# Shaping an antibody Fv to a mixed acidic and aromatic surface

A surface that mixes carboxylates with exposed nonpolar side chains poses a chemical problem: a binder must cover the oily groups without stripping water from charges it cannot compensate. The site considered here, on a bacterial antibiotic biosynthesis monooxygenase, presented such a mixture across its helices and an adjoining strand.

Target sequence: MVIQYVRYKIEKEDAEKFIAAHRKASEELDNSEVCLGHELTQCEEDPERFILRIEWSSVEDHMNGFRKSVQFRKVFEQIGFFLDAVEEMNHYHLTDIASRRAKGNDIPLSGV

Starting Fv: VH: QVQLQHSGGGLEQPGGSLRISCAASGFKKSNGIFSWVRQAPGKGLQWVSTILSIIRMTHYADSVRGRFTVSRDTSKNMVYLQMNSLRVEDTALYYCVKKPGKEEFWGQGTLVTVSS VL: DIQMTQSPATLSVSPGETVTLSCRASQSVGVNLAWYRHKAGQAPMILVSGLLERASGAPARFSGSGYGTEFTLTITSLQSEDFAVYYCLQVFSATNTFGQGTKVEVK

Backbone model:
């Protein structure tokens, strides 16, 4: 499993259009077996900045699998206009340094 | 002070090879989308190729796929078009195009002539 | 590939007139269509970018409209530099395609 981070700089007047386009693109990400998760976040300190975080099964599955799929073609149709706003895109593997605190004690997780 | 400087054009024979290039200078953002667009004599504009180097992606028009290769040297702000298996119909003025955001900048073009 | 068809092929007009140029796509391209002016001896100039917004540095007399398969470029109060060839370009698919062009010439 690898994590892709995509760093965007989107002008304020385009932010709503960008989020709407990405929402449509996320449906196609959900249809891909090699996309293990994704999230789009907006910077609190600078609302023009966004990070798209995507978990892929591997770099190979992303670059040589997903990039050749019908799902990717549909993603490109939705977000292609915004790709010139990408400032950085790379793949990262997790180290063993990670921690997550469960939200709310005594709240059981449903259907894992 | 934004400039796109062309080089590498000229005359070549059918079946030959030629590399044309475009140097980008004066841009605040060094990355971005580059395209090649050409115009054959007496014809309209034709998109040839696009490179989105930061996401490691290239696209080609059907008429050039397998013969032309677009590439970029980001350290030098250079974009290249390697043209192999040249045909007479590849004769055109070739423009490089850089798209930083909602702006778009065109070079003045370089002439490629393919004839016997 | 998505085919782009422009009309009319040639338009003869006088300075100061308002003109409308048409572009039709063979399939929906949403709003992902750009317009260019190409004067002889110069590089093309973008007038309307994707999302049908006037491009930075384009004169205010240019506006684009449309959605899906039907698009128009409107030029109000046509100036001497506007006698040129105009192209639409779909930027929806990864394989972009230009229309064949509309020549705007002096009457």
């Amino acid at each position: 499993m690898v994590i892709q981070y995509v760093r965007y700089k989107i002008e304020k007047e385009d932010a709503e259009k960008f989020i709407a386009a990405h929402r449509k693109a996320s449906e196609e990400l959900d249809n891909s077996e090699v996309c293990l998760g994704h999230e789009l976040t907006q910077c609190e300190e600078d609302p023009e900045r966004f990070i798209l975080r995507i978990e892929w099964s591997s770099v190979e599955d992303h670059m040589n699998g997903f990039r050749k799929s019908v799902q990717f073609r549909k993603v490109f149709e939705q977000i292609g206009f915004f790709l010139d706003a990408v400032e950085e895109m790379n793949h990262y593997h997790l180290t063993d340094i990670a921690s997550r605190r469960a939200k709310g004690n005594d709240i059981p997780l449903s259907g894992v | 002070q934004v400039q796109l400087q062309h080089s590498g054009g000229g005359l070549e024979q059918p079946g030959g090879s030629l590399r044309i290039s475009c140097a980008a200078s004066g841009f605040k953002k060094s990355n971005g989308i580059f395209s090649w667009v050409r115009q054959a004599p007496g014809k309209g504009l034709q998109w040839v190729s696009t490179i989105l180097s930061i996401i490691r992606m290239t696209h080609y028009a059907d008429s050039v796929r397998g013969r032309f290769t677009v590439s970029r040297d980001t350290s030098k702000n250079m974009v290249y078009l390697q043209m192999n298996s040249l045909r007479v119909e590849d004769t055109a003025l070739y423009y490089c195009v850089k798209k930083p955001g909602k702006e778009e900048f065109w070079g003045q073009g370089t002439l490629v002539t393919v004839s016997s | 590939d998505i085919q782009m068809t422009q009309s009319p092929a040639t338009l003869s007009v006088s300075p100061g007139e308002t003109v409308t140029l048409s572009c039709r796509a063979s399939q929906s391209v949403g709003v992902n269509l750009a317009w260019y002016r190409h004067k002889a001896g110069q590089a093309p100039m973008i007038l309307v970018s994707g999302l049908l917004e006037r491009a930075s540095g384009a004169p205010a007399r240019f506006s684009g409209s449309g959605y899906g398969t039907e698009f128009t470029l409107t030029i109000t109060s046509l100036q001497s530099e506007d006698f040129a060839v105009y192209y639409c370009l779909q930027v929806f698919s990864a394989t972009n395609t230009f229309g064949q062009g509309t020549k705007v010439e002096v009457k």

Every structure and binding effect described here was computed, and none was measured. Numbering is sequential along each chain and follows no antibody scheme. Binder residues are marked VH or VL, and unmarked residues belong to the target. Each variant was built on the baseline, the best design up to that point, and compared with it.

## VL CDR3 and VH CDR2

The first edit, VL Ala94Glu, replaced a methyl group that rested against Phe76. Given this edit, the model expected improved binding, and the variant became the baseline. The glutamate kept the contact, and elsewhere VH Lys102 gained a salt bridge to Glu13. A longer side chain may have covered the ring better, although the local contacts did not explain the gain.

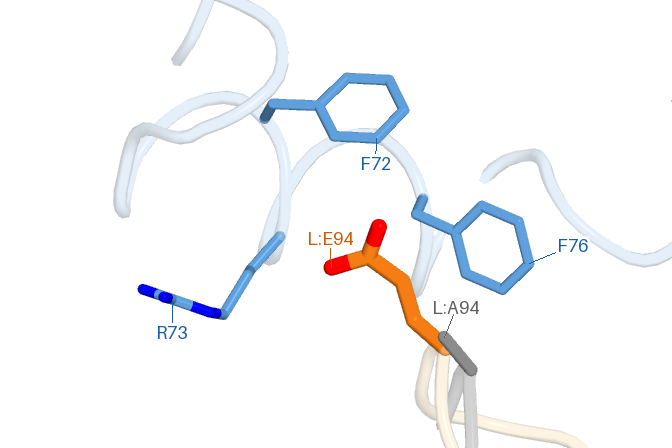
VL Ala94Glu near target Phe72, Arg73 and Phe76, with the old side chain gray, the new one orange and target residues blue. Dashes in these pictures mark polar contacts in a single prediction; the text goes by what most predictions agree on, which may be fewer bonds.

VH Arg56Met removed a hydrogen bond donor to Asn90, while VL Gly50Asp placed a carboxylate where glycine had grazed Phe81. Against the baseline, the prediction was far worse. No reliable complex emerged, so either the lost polar contact or a charge beside the ring could have been responsible.

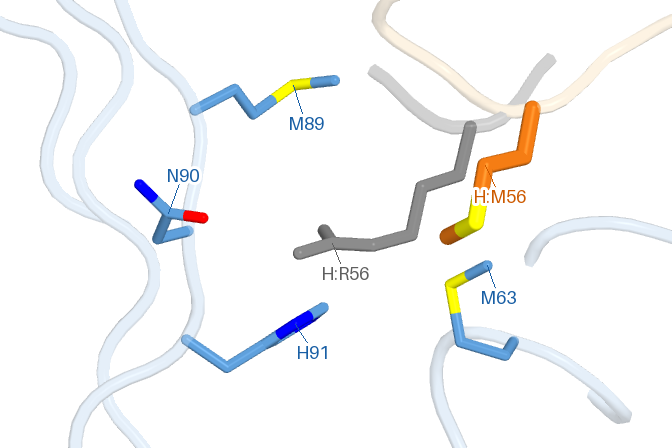
VH Arg56Met near target Met63, Met89, Asn90 and His91.

The next variant combined VH Ile54Asp and Arg56Leu with VL Glu53Gln and Phe92Leu. VH Ile54 had lain along Val86, Glu87 and Glu88, and VH Arg56 had bonded to Asn90. VL Glu53 had paired with Lys17 while sitting near the like-charged Asp14, and VL Phe92 had leaned on Glu77. Predicted binding was far worse than that of the baseline, and the Fv could not be placed with confidence. Repulsion between the new aspartate and the strand's glutamates was one of several plausible causes.

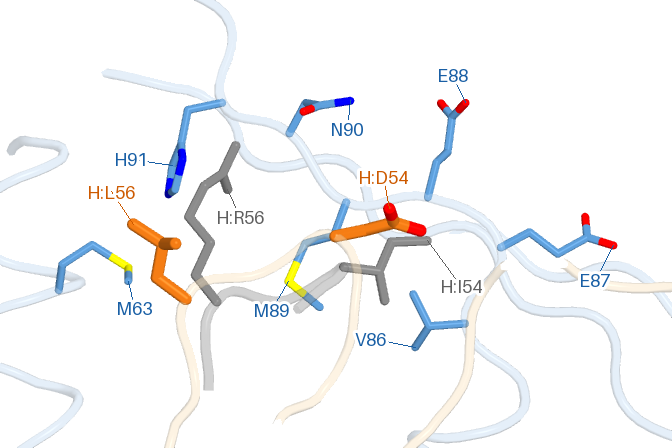
VH Ile54Asp and Arg56Leu near target Met63 and the stretch from Val86 to His91.

## VH CDR3 and VL CDR1

VH Lys102Ile removed salt bridges to Glu13 and Asp14, and VL Asn32Gly deleted a side chain that brushed Glu77 and Phe81. With these edits, the Fv appeared in the model to bind far less tightly. Its position was again uncertain. Isoleucine probably made a poor neighbor for carboxylates, though its effect was not isolated.

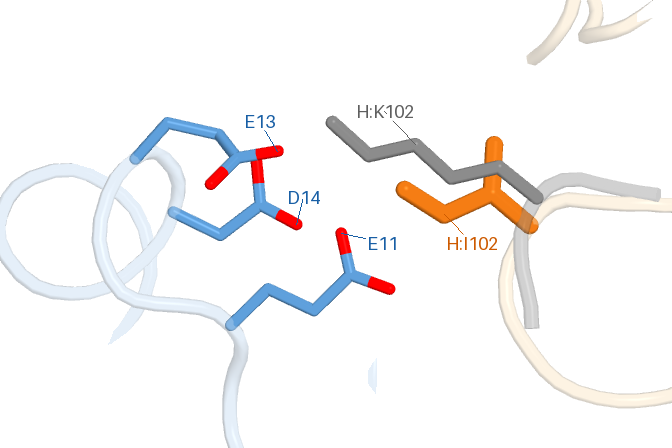
VH Lys102Ile, laid onto the earlier design's pose, near target Glu11, Glu13 and Asp14.

VH Gly101Arg changed a residue whose backbone bonded to Asp84, and VL Asn32Tyr enlarged the side chain beside Glu77 and Phe81. With both in place, predicted binding rose, and both were carried forward. The arginine formed salt bridges with Glu11, Asp14 and Asp84 and touched Ala85. The tyrosine covered Phe81 and bonded to the Gln78 backbone. Either could have helped, since a guanidinium group suits clustered carboxylates and one ring can shelter another from water.

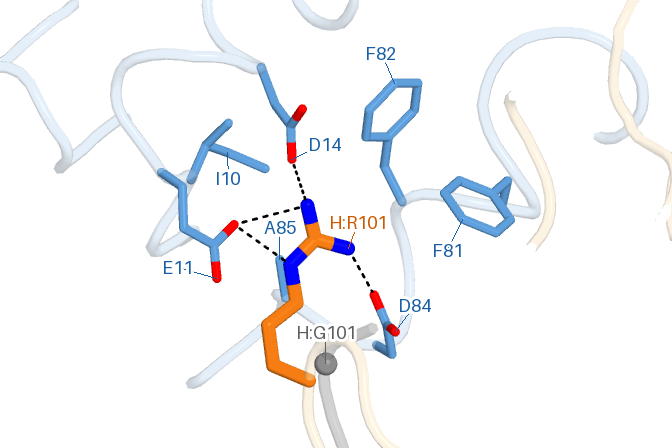
VH Gly101Arg among target Glu11, Asp14, Phe81, Phe82, Asp84 and Ala85.

## The helical face and neighboring strand

VH Ile33Val shortened a side chain against Asp84, and VL Phe92Tyr added a hydroxyl to the ring against Glu77. When these were introduced, computed binding held about steady, and the baseline was retained. Valine preserved its contact and tyrosine added a hydrogen bond to Glu77, which may only have replaced one to water.

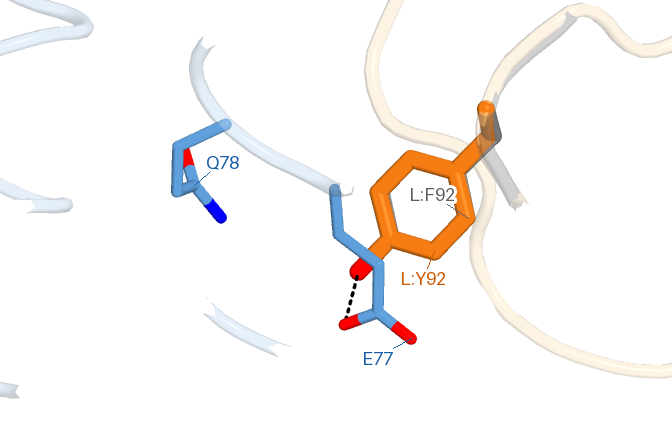
VL Phe92Tyr near target Glu77 and Gln78.

VH Ile54Gly, Ile55Val and Lys102His were then combined with VL Tyr32Arg. The isoleucines had together covered Leu83 and the stretch from Val86 to Met89, the lysine had paired with Glu13 and Asp14, and the tyrosine had met Gln78 and Phe81. The model expected greatly diminished binding. Valine and arginine kept their predecessors' contacts, but glycine only skimmed the strand and histidine traded the salt bridges for a hydrogen bond to Asp14. Lost packing and lost charge pairing were both likely costs.

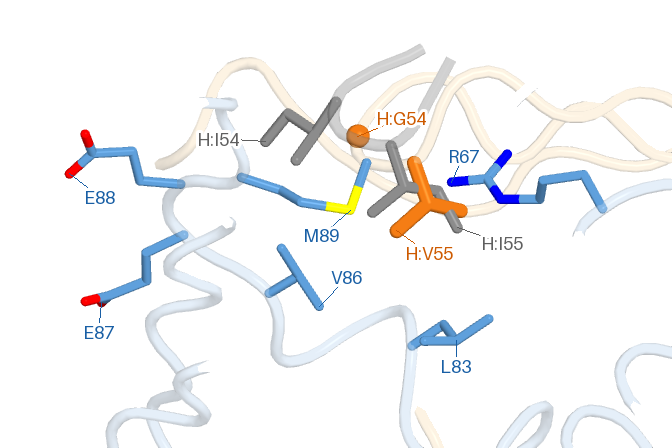
VH Ile55Val and Ile54Gly near target Arg67, Leu83 and Val86 through Met89.

Another variant carried VH His59Gly and Lys99Arg with VL Phe92Lys and Ser93His. VH His59 had rested on Phe76 and VL Phe92 on Glu77, while VH Lys99 and VL Ser93 had grazed Asp84 and Phe76, respectively. The prediction was far worse than for the baseline. The new VL lysine formed a salt bridge with Glu77 and the new histidine bonded to it, but neither edited VH residue held a lasting contact. The polar gains apparently could not offset the packing lost.

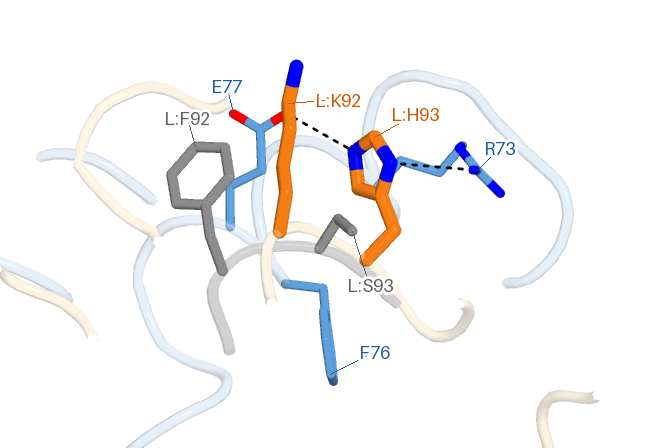
VL Phe92Lys and Ser93His near target Arg73, Phe76 and Glu77.

VL Gly50Ser added a side chain at the edge of Phe81, and VL Phe92Gly removed the ring against Glu77. Modelled binding was far poorer than the baseline's. Serine settled against Phe81, whereas glycine scarcely reached Glu77. The missing ring was a likely cause, although serine may also have crowded the interface.

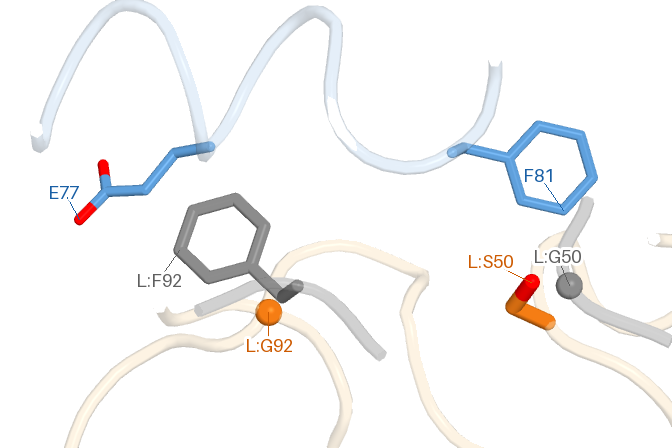
VL Phe92Gly and Gly50Ser near target Glu77 and Phe81.

VH Met57Leu altered a side chain touching Arg67, Phe72 and Phe76, and VH Lys102His replaced the partner of Glu13 and Asp14. With this pair, the Fv was predicted to bind less tightly. Leucine kept the rings but lost Arg67, histidine only hydrogen-bonded to Asp14, and VH Arg101 parted from Glu11. Weaker engagement of the acidic patch may have mattered in this setting.

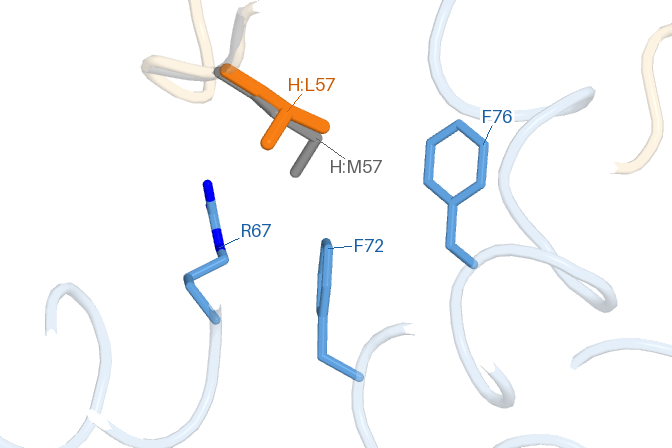
VH Met57Leu near target Arg67, Phe72 and Phe76.

VL Phe92Tyr, against Glu77, was next paired with VL Glu94Ile, at a position now touching Phe72 and Phe76. With these in place, computed binding stayed about level, and neither was adopted. Tyrosine again bonded to Glu77, and isoleucine touched both rings, suggesting that VL position 94 needed reach more than charge.

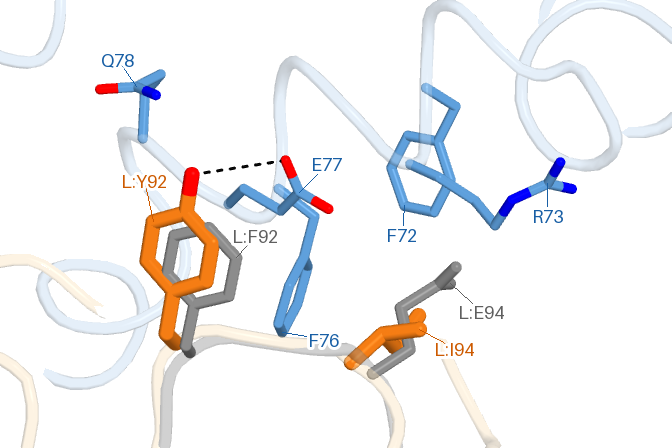
VL Glu94Ile and Phe92Tyr near target Phe72, Arg73, Phe76, Glu77 and Gln78.

## The nonpolar surface from Phe81 to Met89

VL Tyr32Asp replaced the ring that met Gln78 and Phe81, and VL Leu51Val shortened a side chain against Phe81 and Phe82. When these were introduced, predicted binding declined sharply, leaving no dependable bound arrangement. Both edits probably uncovered the aromatic patch, and aspartate would also have brought negative charge toward Glu77.

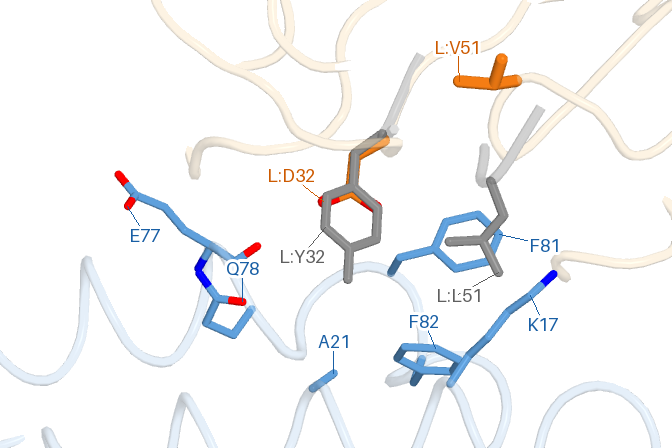
VL Tyr32Asp and Leu51Val, laid onto the earlier design's pose, near target Lys17, Glu77, Gln78, Phe81 and Phe82.

VH Ile55Val was then made alone. The isoleucine had touched Leu83, Val86 and Met89 while its backbone bonded to Arg67. The model expected essentially unaltered binding, so the baseline stood. Valine preserved all these interactions, implying that the extra carbon contributed little.

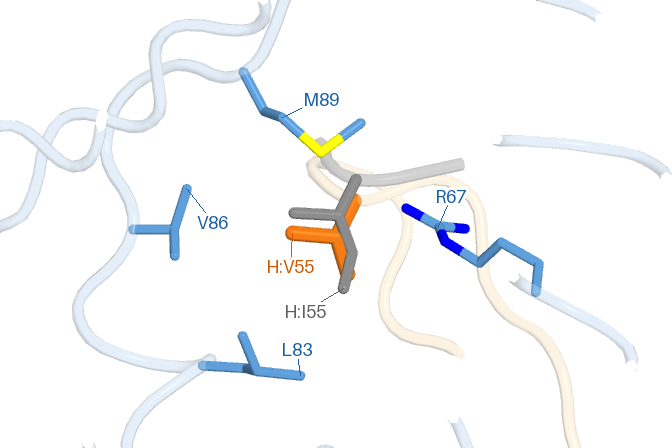
VH Ile55Val near target Arg67, Leu83, Val86 and Met89.

VH Ile33Val, against Asp84, was combined with VL Leu51Phe, against Phe81 and Phe82. This variant was predicted to be better and became the baseline. Valine kept its contact, while phenylalanine covered both rings and also reached Lys17. The larger ring was the likelier contributor, since the valine had appeared in a neutral variant, but it was not tested alone.

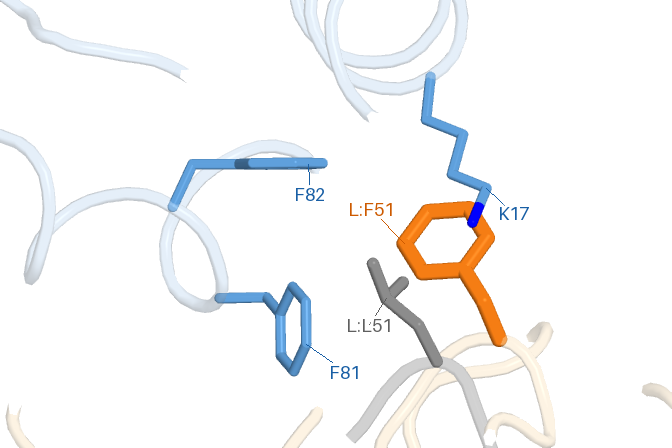
VL Leu51Phe near target Lys17, Phe81 and Phe82.

VL Tyr32Met replaced the residue that covered Phe81 and bonded to the Gln78 backbone. Computed binding was about on par with the baseline, and tyrosine was kept. Methionine lost the hydrogen bond but still covered Phe81, and VH Arg101 gained contact with Phe81 and Phe82. The hydrogen bond thus seemed dispensable when the packing was preserved.

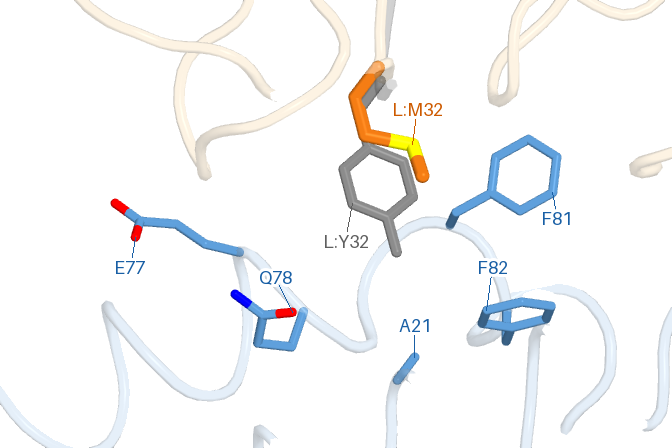
VL Tyr32Met near target Glu77, Gln78, Phe81 and Phe82.

## VH CDR2 against Phe76 and Leu83

VH Leu52Tyr, at a position touching Leu83, was combined with VH Met57Leu, VH Lys102His and VL Phe92Tyr. The methionine had met Arg67, Phe72 and Phe76, the lysine Glu11, Glu13 and Asp14, and the phenylalanine Glu77. With these edits, the Fv was predicted to bind more tightly, and all were carried forward. VH Tyr52 spanned Phe76 and Leu83, leucine kept Phe72 and Phe76, histidine bonded to Asp14, and VL Tyr92 bonded to Glu77. The leucine and histidine had earlier been predicted to hurt as a pair, so the broader reach of VH Tyr52 may have compensated, although the baseline had also changed.

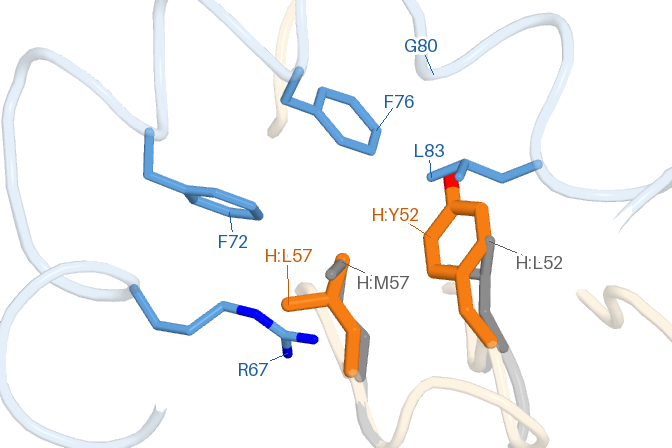
VH Met57Leu and Leu52Tyr near target Arg67, Phe72, Phe76, Gly80 and Leu83.

VH Ile55Pro replaced the residue that bonded to Arg67 and touched Leu83, Val86 and Met89, while VH Leu57Ile moved the branch point of the side chain against Phe72 and Phe76. With both in place, predicted binding fell steeply. Proline kept only Met89 and lost the backbone hydrogen bond, and isoleucine made only glancing contacts. Proline's constrained backbone and isoleucine's different shape may both have loosened the loop's fit.

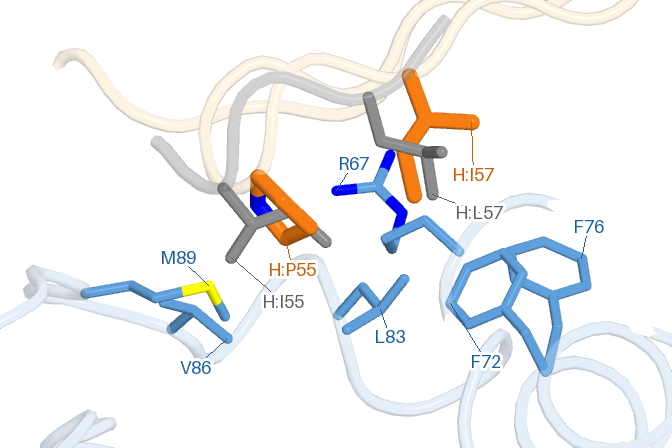
VH Ile55Pro and Leu57Ile near target Arg67, Phe72, Phe76, Leu83, Val86 and Met89.

## What this target wants

The best design was the variant that introduced VH Tyr52. It carried VH Ile33Val, Leu52Tyr, Met57Leu, Gly101Arg and Lys102His with VL Asn32Tyr, Leu51Phe, Phe92Tyr and Ala94Glu. It was predicted to bind far better than the starting Fv, through a confidently modelled interface.

Final Fv: VH: QVQLQHSGGGLEQPGGSLRISCAASGFKKSNGVFSWVRQAPGKGLQWVSTIYSIIRLTHYADSVRGRFTVSRDTSKNMVYLQMNSLRVEDTALYYCVKKPRHEEFWGQGTLVTVSS VL: DIQMTQSPATLSVSPGETVTLSCRASQSVGVYLAWYRHKAGQAPMILVSGFLERASGAPARFSGSGYGTEFTLTITSLQSEDFAVYYCLQVYSETNTFGQGTKVEVK

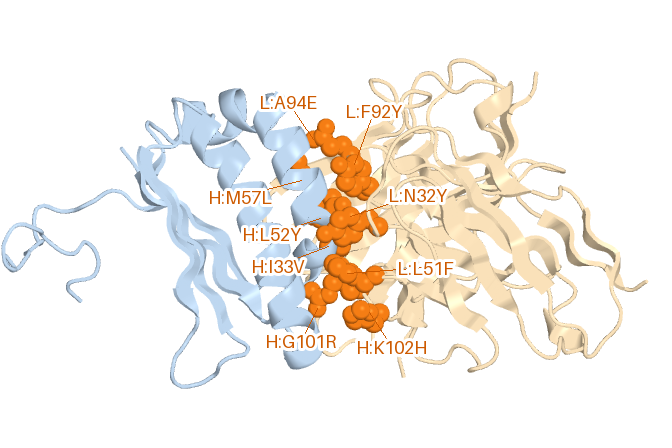
The whole final complex, with the target pale blue, the binder pale orange and side chains that differ from the start shown as orange spheres.

The predictions favored broad coverage of the target's nonpolar surface: phenylalanine at VL 51 over Phe81 and Phe82, tyrosine or methionine at VL 32 over Phe81, and tyrosine at VH 52 across Phe76 and Leu83. Around Phe72 and Phe76, they accepted methionine or leucine at VH 57 and glutamate or isoleucine at VL 94. They also favored keeping isoleucine along the strand at VH 54, isoleucine or valine at VH 55, and an aromatic ring against Glu77 at VL 92.

On the polar side, they favored arginine at VH 101 among Glu11, Asp14 and Asp84, a hydrogen bond donor at VH 102, and retention of VH Arg56. Variants fared poorly in the model when they cut contact residues down to glycine, placed aspartate beside Phe81 or the acidic strand, or put proline at VH 55. Most of these preferences came from combined edits, so they are firmer as an overall pattern than at any single position.